# Side-chain swaps in a minibinder against a Halorubellus universal stress protein

The target was a universal stress protein from Halorubellus.

Target sequence: MTLLVPYDGSALSKTALSRAQTFAEFTDEDLLALVVIPDEPGYAHRHDWLDPADTFDVGVVERKLTQEIRDVAPDAEVRAEFVENTEPTADTTMIVVRTIKEVAAELAVSVVFVGSQNAGKVTRPLASIGGTVADDARYDVHIVRHPDPEFADE

Starting binder sequence: MTLEERIIELREMYLAAMDLKGQYRRESGGDPEGIREIQRLKPAIKAAYREVRAEREEEERRAA

Computed backbone of the complex, before any changes:
Amino acid sequence: MTLLVPYDGSALSKTALSRAQTFAEFTDEDLLALVVIPDEPGYAHRHDWLDPADTFDVGVVERKLTQEIRDVAPDAEVRAEFVENTEPTADTTMIVVRTIKEVAAELAVSVVFVGSQNAGKVTRPLASIGGTVADDARYDVHIVRHPDPEFADE
Amino acid sequence: MTLEERIIELREMYLAAMDLKGQYRRESGGDPEGIREIQRLKPAIKAAYREVRAEREEEERRAA
Repeated sequence: MTLLVPYDGSALSKTALSRAQTFAEFTDEDLLALVVIPDEPGYAHRHDWLDPADTFDVGVVERKLTQEIRDVAPDAEVRAEFVENTEPTADTTMIVVRTIKEVAAELAVSVVFVGSQNAGKVTRPLASIGGTVADDARYDVHIVRHPDPEFADE
Repeated sequence: MTLEERIIELREMYLAAMDLKGQYRRESGGDPEGIREIQRLKPAIKAAYREVRAEREEEERRAA
């Protein structure tokens, strides 16, 4: 089975990733860090993935976040999902959370390690849209509410 | 309780234990003796988990 860590560069997501690596060593499960990159420069700036003067480039963001993941959890596999925000009624955060849930349902995920900023959204079942039973995903969620001290100065 | 159920329970206990030291410090001021007892929990859970997993693997070999 696979452990899933949504990573957004925050101290909470770095803490979640570090804990997931410790848990993977204990259970011998695969560790996957998931980076969801919307095609929206405002989202990248709000998450401090870019300096304010930088032009938005999905490849630059992916490489930066991948390196950060490698610095925290060298053995983690990294998956980047590039998503278009083409839905007229959904904000970008909702699309990011949906992507996380879809990846968790696609894989045999046993535990999702998340920071508290997204915790309530990831744990809620997806509404039954289009007749799909994706809301019956059978994974646990480990919620990180406090950054470990080593990441709080980042 | 089956071996499978015990494995699930021990995994959940380990997840809960991962936060316990930080929570104890925040709520109680982090008495050093209490911290040492908490630090022993994860290794103890890990040892029990490995024993139950080894027992399950042996049962699977015998049933094959």

All structures and binding effects described here were predicted by computation, not measured experimentally.

## 1. K46S

K46S, in the binder's second helix, was predicted to improve binding and became the incumbent. Serine, like lysine, lay against target F26, where a short side chain may have fitted more easily. Binder R25 also gained contact with target P149 and a salt bridge to E150, while binder D19 gained a hydrogen bond to target H142.

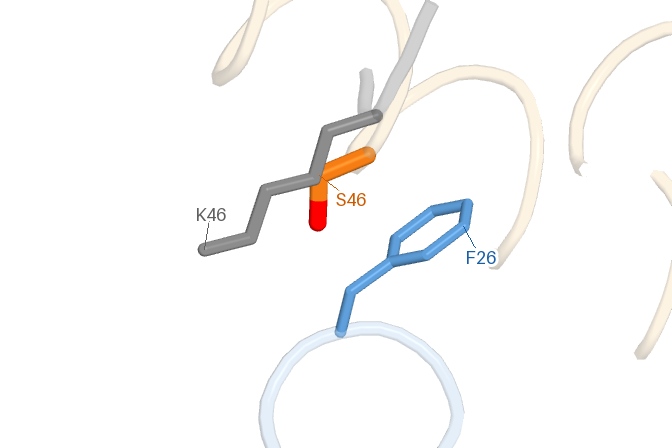
K46S beside target F26, with the old side chain in gray, the new one in orange and target residues in blue. In every panel, a dashed line is a polar contact in that particular model; the text counts only contacts that most of the models share.

## 2. L10M+R11T+Y14Q+D19W

L10M+R11T+Y14Q+D19W, all in the first helix, ranked far worse and was discarded. The variant could not be placed reliably on the target. The swaps removed the binder's salt bridges from R11 to target E29 and from D19 to target R19, along with the Y14 ring that had covered target T22, F23 and F26. Their separate effects were unresolved.

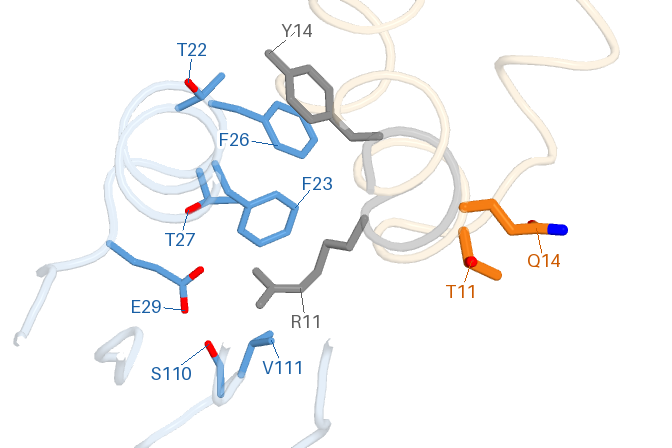
R11T and Y14Q laid onto the earlier pose, near target F23, F26, E29 and S110.

## 3. Y14L+L15M+R25F+S46V

Y14L+L15M+R25F+S46V was computed to be highly unfavorable, and the incumbent stood. No dependable binding mode emerged. Binder Y14 and L15 had together covered target F23, F26, F113 and H142, so reshaping both may have spoiled the fit, although the other two swaps also altered interface residues.

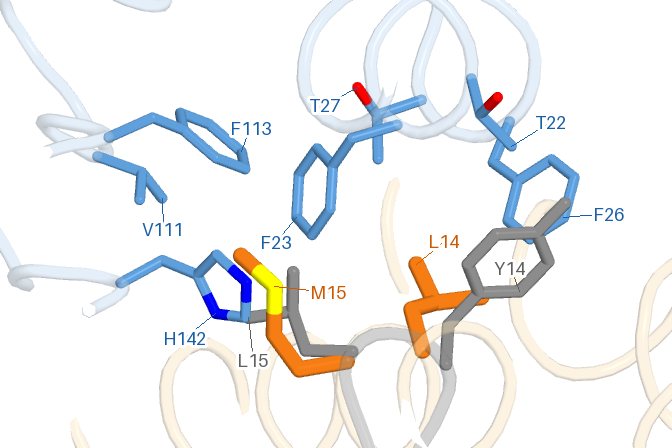
L15M and Y14L near target F23, F26, F113 and H142.

## 4. L10F+L15V+R25L+I45L

L10F+L15V+R25L+I45L was expected to hurt binding severely and was dropped. Its placement was again uncertain. Valine shortened the side chain that had reached target F23, F113 and H142, and leucine could not reproduce binder R25's salt bridge. Binder positions 10 and 45, both near target F26, changed too, so no single cause could be assigned.

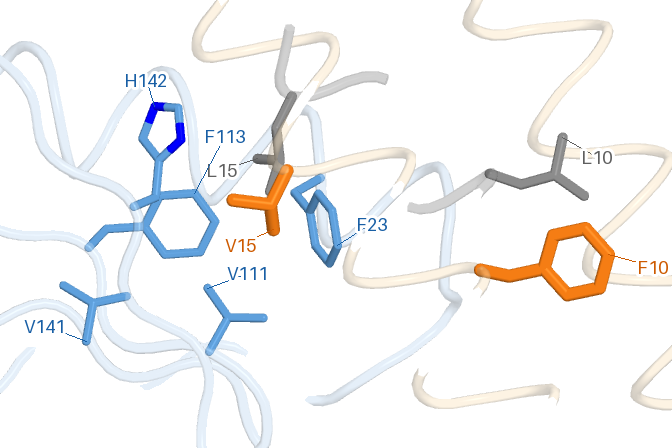
L15V and L10F with target F23, F113 and H142.

## 5. R56H

R56H, in the second helix, ranked about level with the incumbent and was not kept. Neither side chain engaged the target consistently. The contacts that binder D19 and R25 had gained in step 1 disappeared, suggesting that they were not essential.

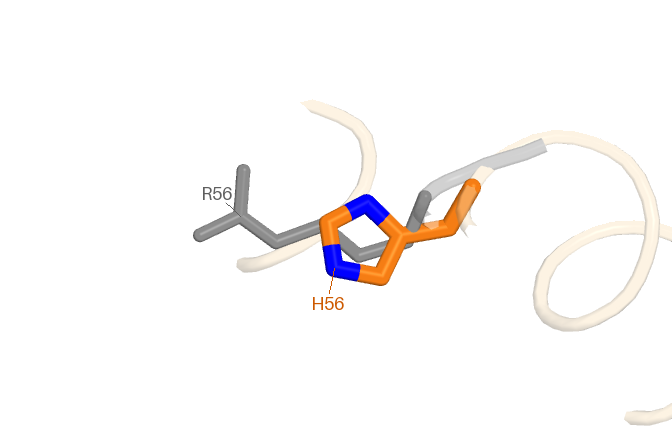
R56H, with no target residue near enough to be drawn.

## 6. Y14F+G29P+K42M+A47V

Y14F+G29P+K42M+A47V was predicted to boost binding, and all four swaps were carried forward. Binder F14 kept an aromatic ring against target F23 and F26. Binder M42 rested on target F26, whereas lysine had only grazed T22. Both swaps plausibly suited this nonpolar surface, but neither was tested alone. Binder P29, in the loop, and V47 made no lasting target contact. Meanwhile, binder R11 traded its salt bridge with target E29 for one with D140.

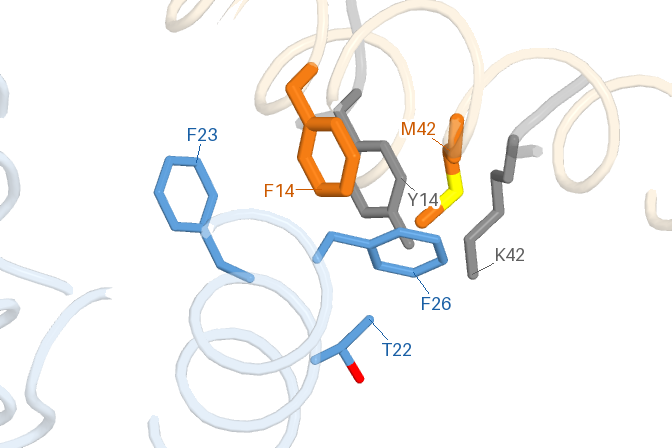
Y14F and K42M near target T22, F23 and F26.

## 7. R11S+Y49F

R11S+Y49F ranked much worse and was rejected. Binder R11 had spanned target F23, S110, V111 and D140, pairing with the last by charge, whereas serine only brushed F23 and F26. Binder F49 touched target F26 and T27 but lacked the hydroxyl that had hydrogen-bonded to E29. Either polar loss could have contributed.

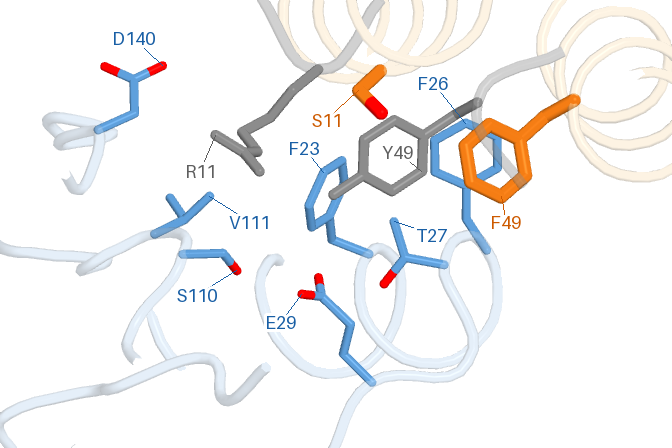
R11S and Y49F with target F23, F26, T27, E29 and D140.

## 8. G22E

G22E, in the first helix, was computed to be roughly neutral, leaving the incumbent in place. Glycine had made little contact. Glutamate formed a salt bridge with target R19 but also approached the negative target D148, and binder D19 and R25 lost their salt bridges. The gain and the costs may have canceled.

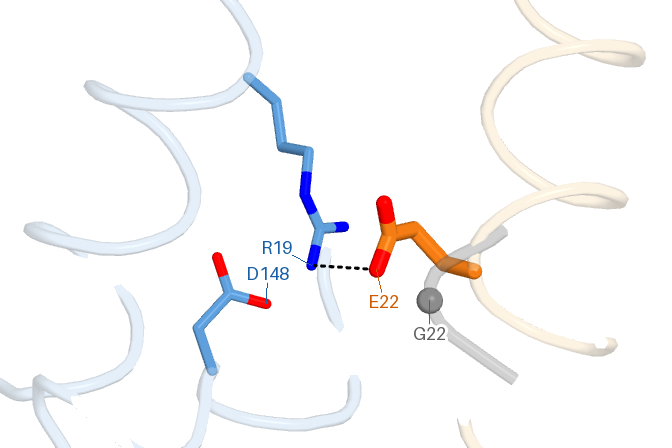
G22E with target R19 and D148.

## 9. R11H+R50L

R11H+R50L was predicted to impair binding greatly and was not retained. The binder shifted, with H11 meeting target H142 instead of bridging to D140, and L15 losing target F23 and V111. Binder L50 still touched target T27 but could not replace arginine's hydrogen bond to the F26 backbone. The two arginines may have helped hold the helices in position.

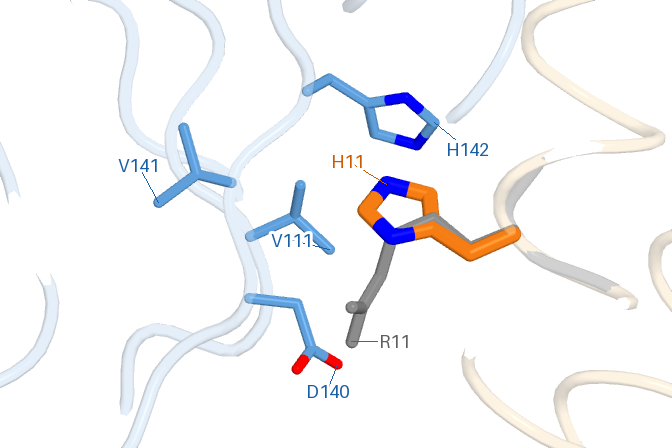
R11H near target V111, D140 and H142, with the old binder laid onto the new pose.

## 10. R11V+F14L

R11V+F14L was expected to hurt binding badly and was set aside. No convincing complex was obtained. The pair removed both the binder's charge partner for target D140 and its ring against target F23 and F26, and the smaller aliphatic residues probably could not fill those roles.

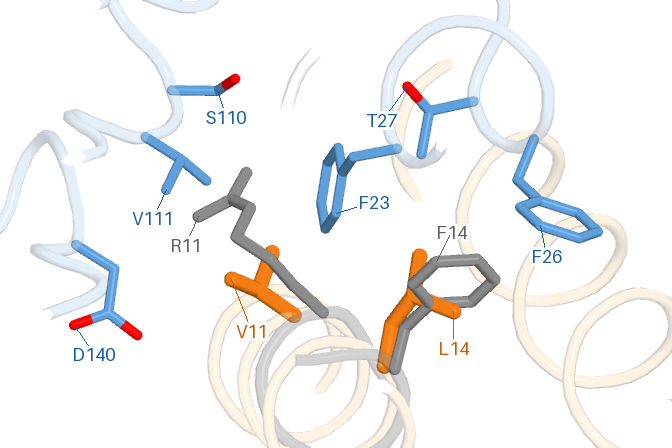
R11V and F14L near target F23, F26 and D140.

## 11. S46T

S46T was computed to be favorable and gave a new incumbent. Threonine stayed against target F26, and its extra methyl group may have fitted the ring more snugly while the side chain remained small and polar. Binder F14 gained contact with target T22, and binder R11 returned from target D140 to E29 and S110.

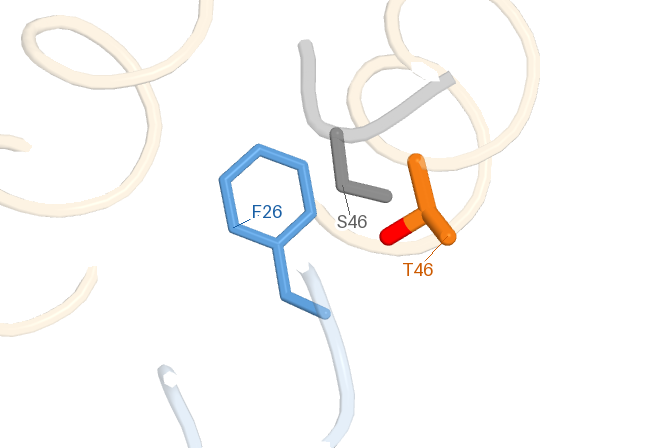
S46T beside target F26.

## 12. R25E

R25E was predicted to diminish binding, so arginine was kept. Binder R25 had lain against target P149 and formed a salt bridge with E150. Glutamate lost both and brought negative charge near target D148. Because the bridge had vanished without penalty in steps 5 and 8, repulsion from this acidic loop probably contributed.

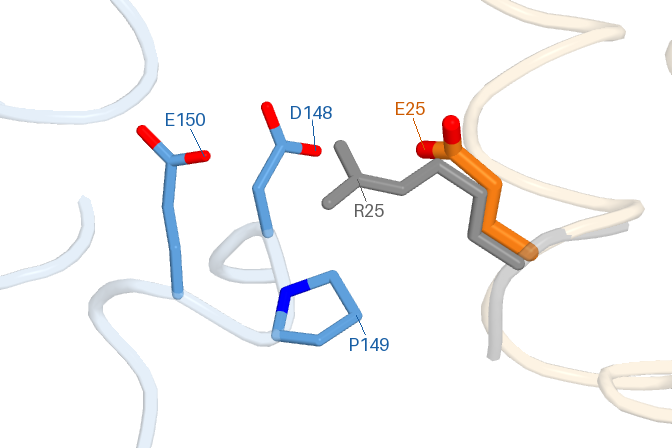
R25E beside target D148, P149 and E150.

## 13. R11W+M18D+R26N+I45W

R11W+M18D+R26N+I45W ranked far below the incumbent and was abandoned. The binder adopted a different pose, in which W11 covered target F23, V111, F113 and H142, and W45 covered F23, F26 and T27. Binder D18 made polar bonds to target R19 and T22 but lost methionine's contact with F23. Binder R11's bonds to target E29 and S110 were gone, as was binder R26's contact with target H146. The added aromatic bulk evidently did not compensate.

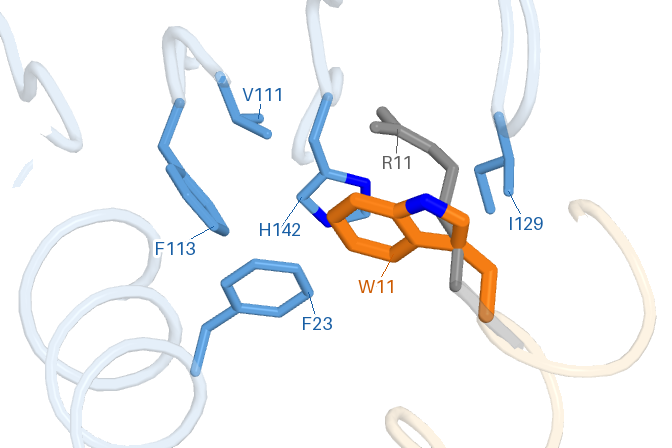
R11W near target F23, V111, F113 and H142, with the old binder laid onto the new pose.

## 14. F14L

F14L was computed to be strongly unfavorable, and phenylalanine stayed. Binder F14 had reached target T22, F23 and F26, while leucine reached only F23. Binder I45 also lost target F26. This single swap suggested that the site needed a broad aromatic ring, consistent with steps 2, 3 and 10, which had also removed it.

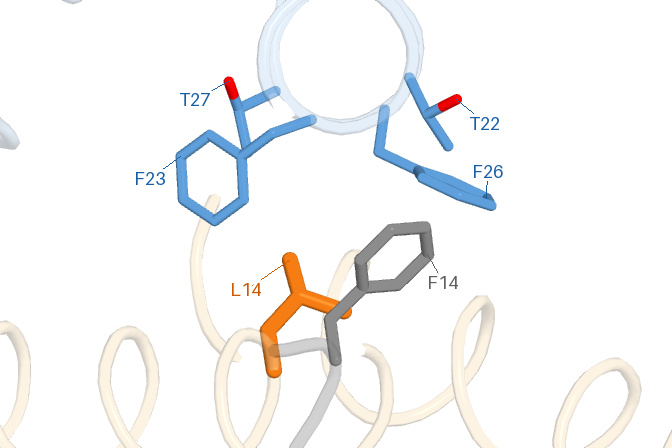
F14L with target T22, F23 and F26.

## 15. L10I+R25F

L10I+R25F was predicted to impair binding markedly and was not adopted. Binder I10, like leucine, only skimmed target F26. Binder F25 kept contact with target P149 but could not pair with E150, and binder R50 lost a hydrogen bond to the target E25 backbone. These modest changes did not fully explain so large an effect.

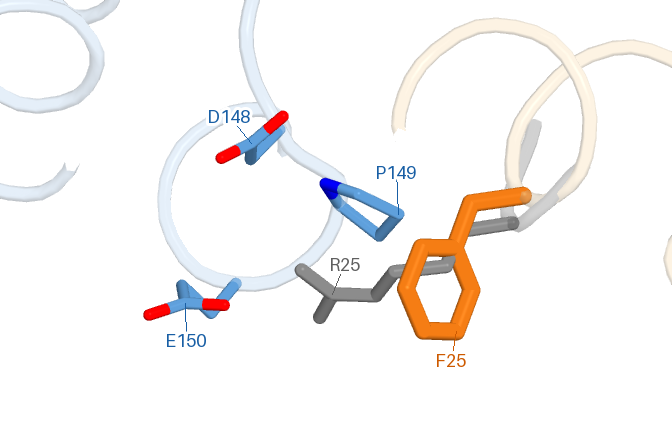
R25F beside target D148, P149 and E150.

## 16. P43A+E51R

P43A+E51R, both in the second helix, was expected to help binding and became the incumbent. Neither position held a persistent target contact before or after, so the interface offered no explanation. Replacing proline may have steadied the helix, but the two swaps were not separated.

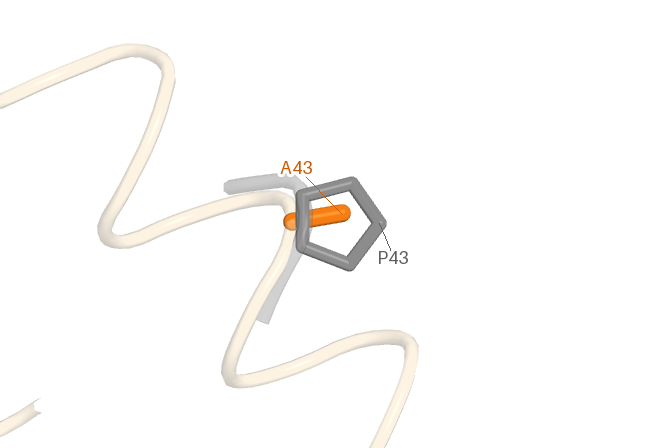
P43A, with no target residue near enough to be drawn.

## Final design and target preferences

The step 16 design was the best overall and ranked far better than the start, with a confidently modelled interface. It carried Y14F+G29P+K42M+P43A+K46T+A47V+E51R.

Final binder sequence: MTLEERIIELREMFLAAMDLKGQYRRESPGDPEGIREIQRLMAAITVAYRRVRAEREEEERRAA

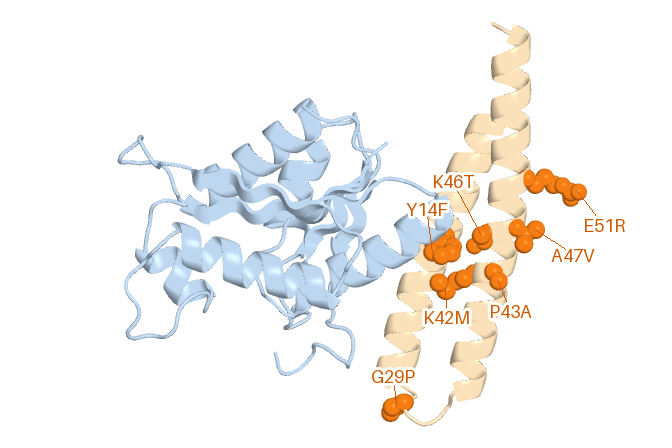
The final complex, with the target in pale blue, the binder in pale orange and side chains that differ from the start as orange spheres.

The predictions favored nonpolar coverage of target F23 and F26, above all by an aromatic ring at binder position 14. Binder L15 extended that coverage to target F113 and H142, M18 lay across target R19, T22 and F23, and I45 and Y49 flanked target F26, although none of these four was varied alone. At binder position 46, threonine was preferred to serine, and serine to lysine.

Around this core, the predictions favored keeping binder R11 within reach of target E29 or D140. Every variant lacking it ranked far worse, though each carried other swaps. Binder R25 suited the acidic target loop from D148 to E150, binder D19 paired with target R19, and binder R53 hydrogen-bonded to the target T27 backbone.

The clearest changes to avoid were leucine at binder position 14 and negative charge at position 25. Combinations that shortened R11 or introduced tryptophans at the interface were also predicted to weaken binding.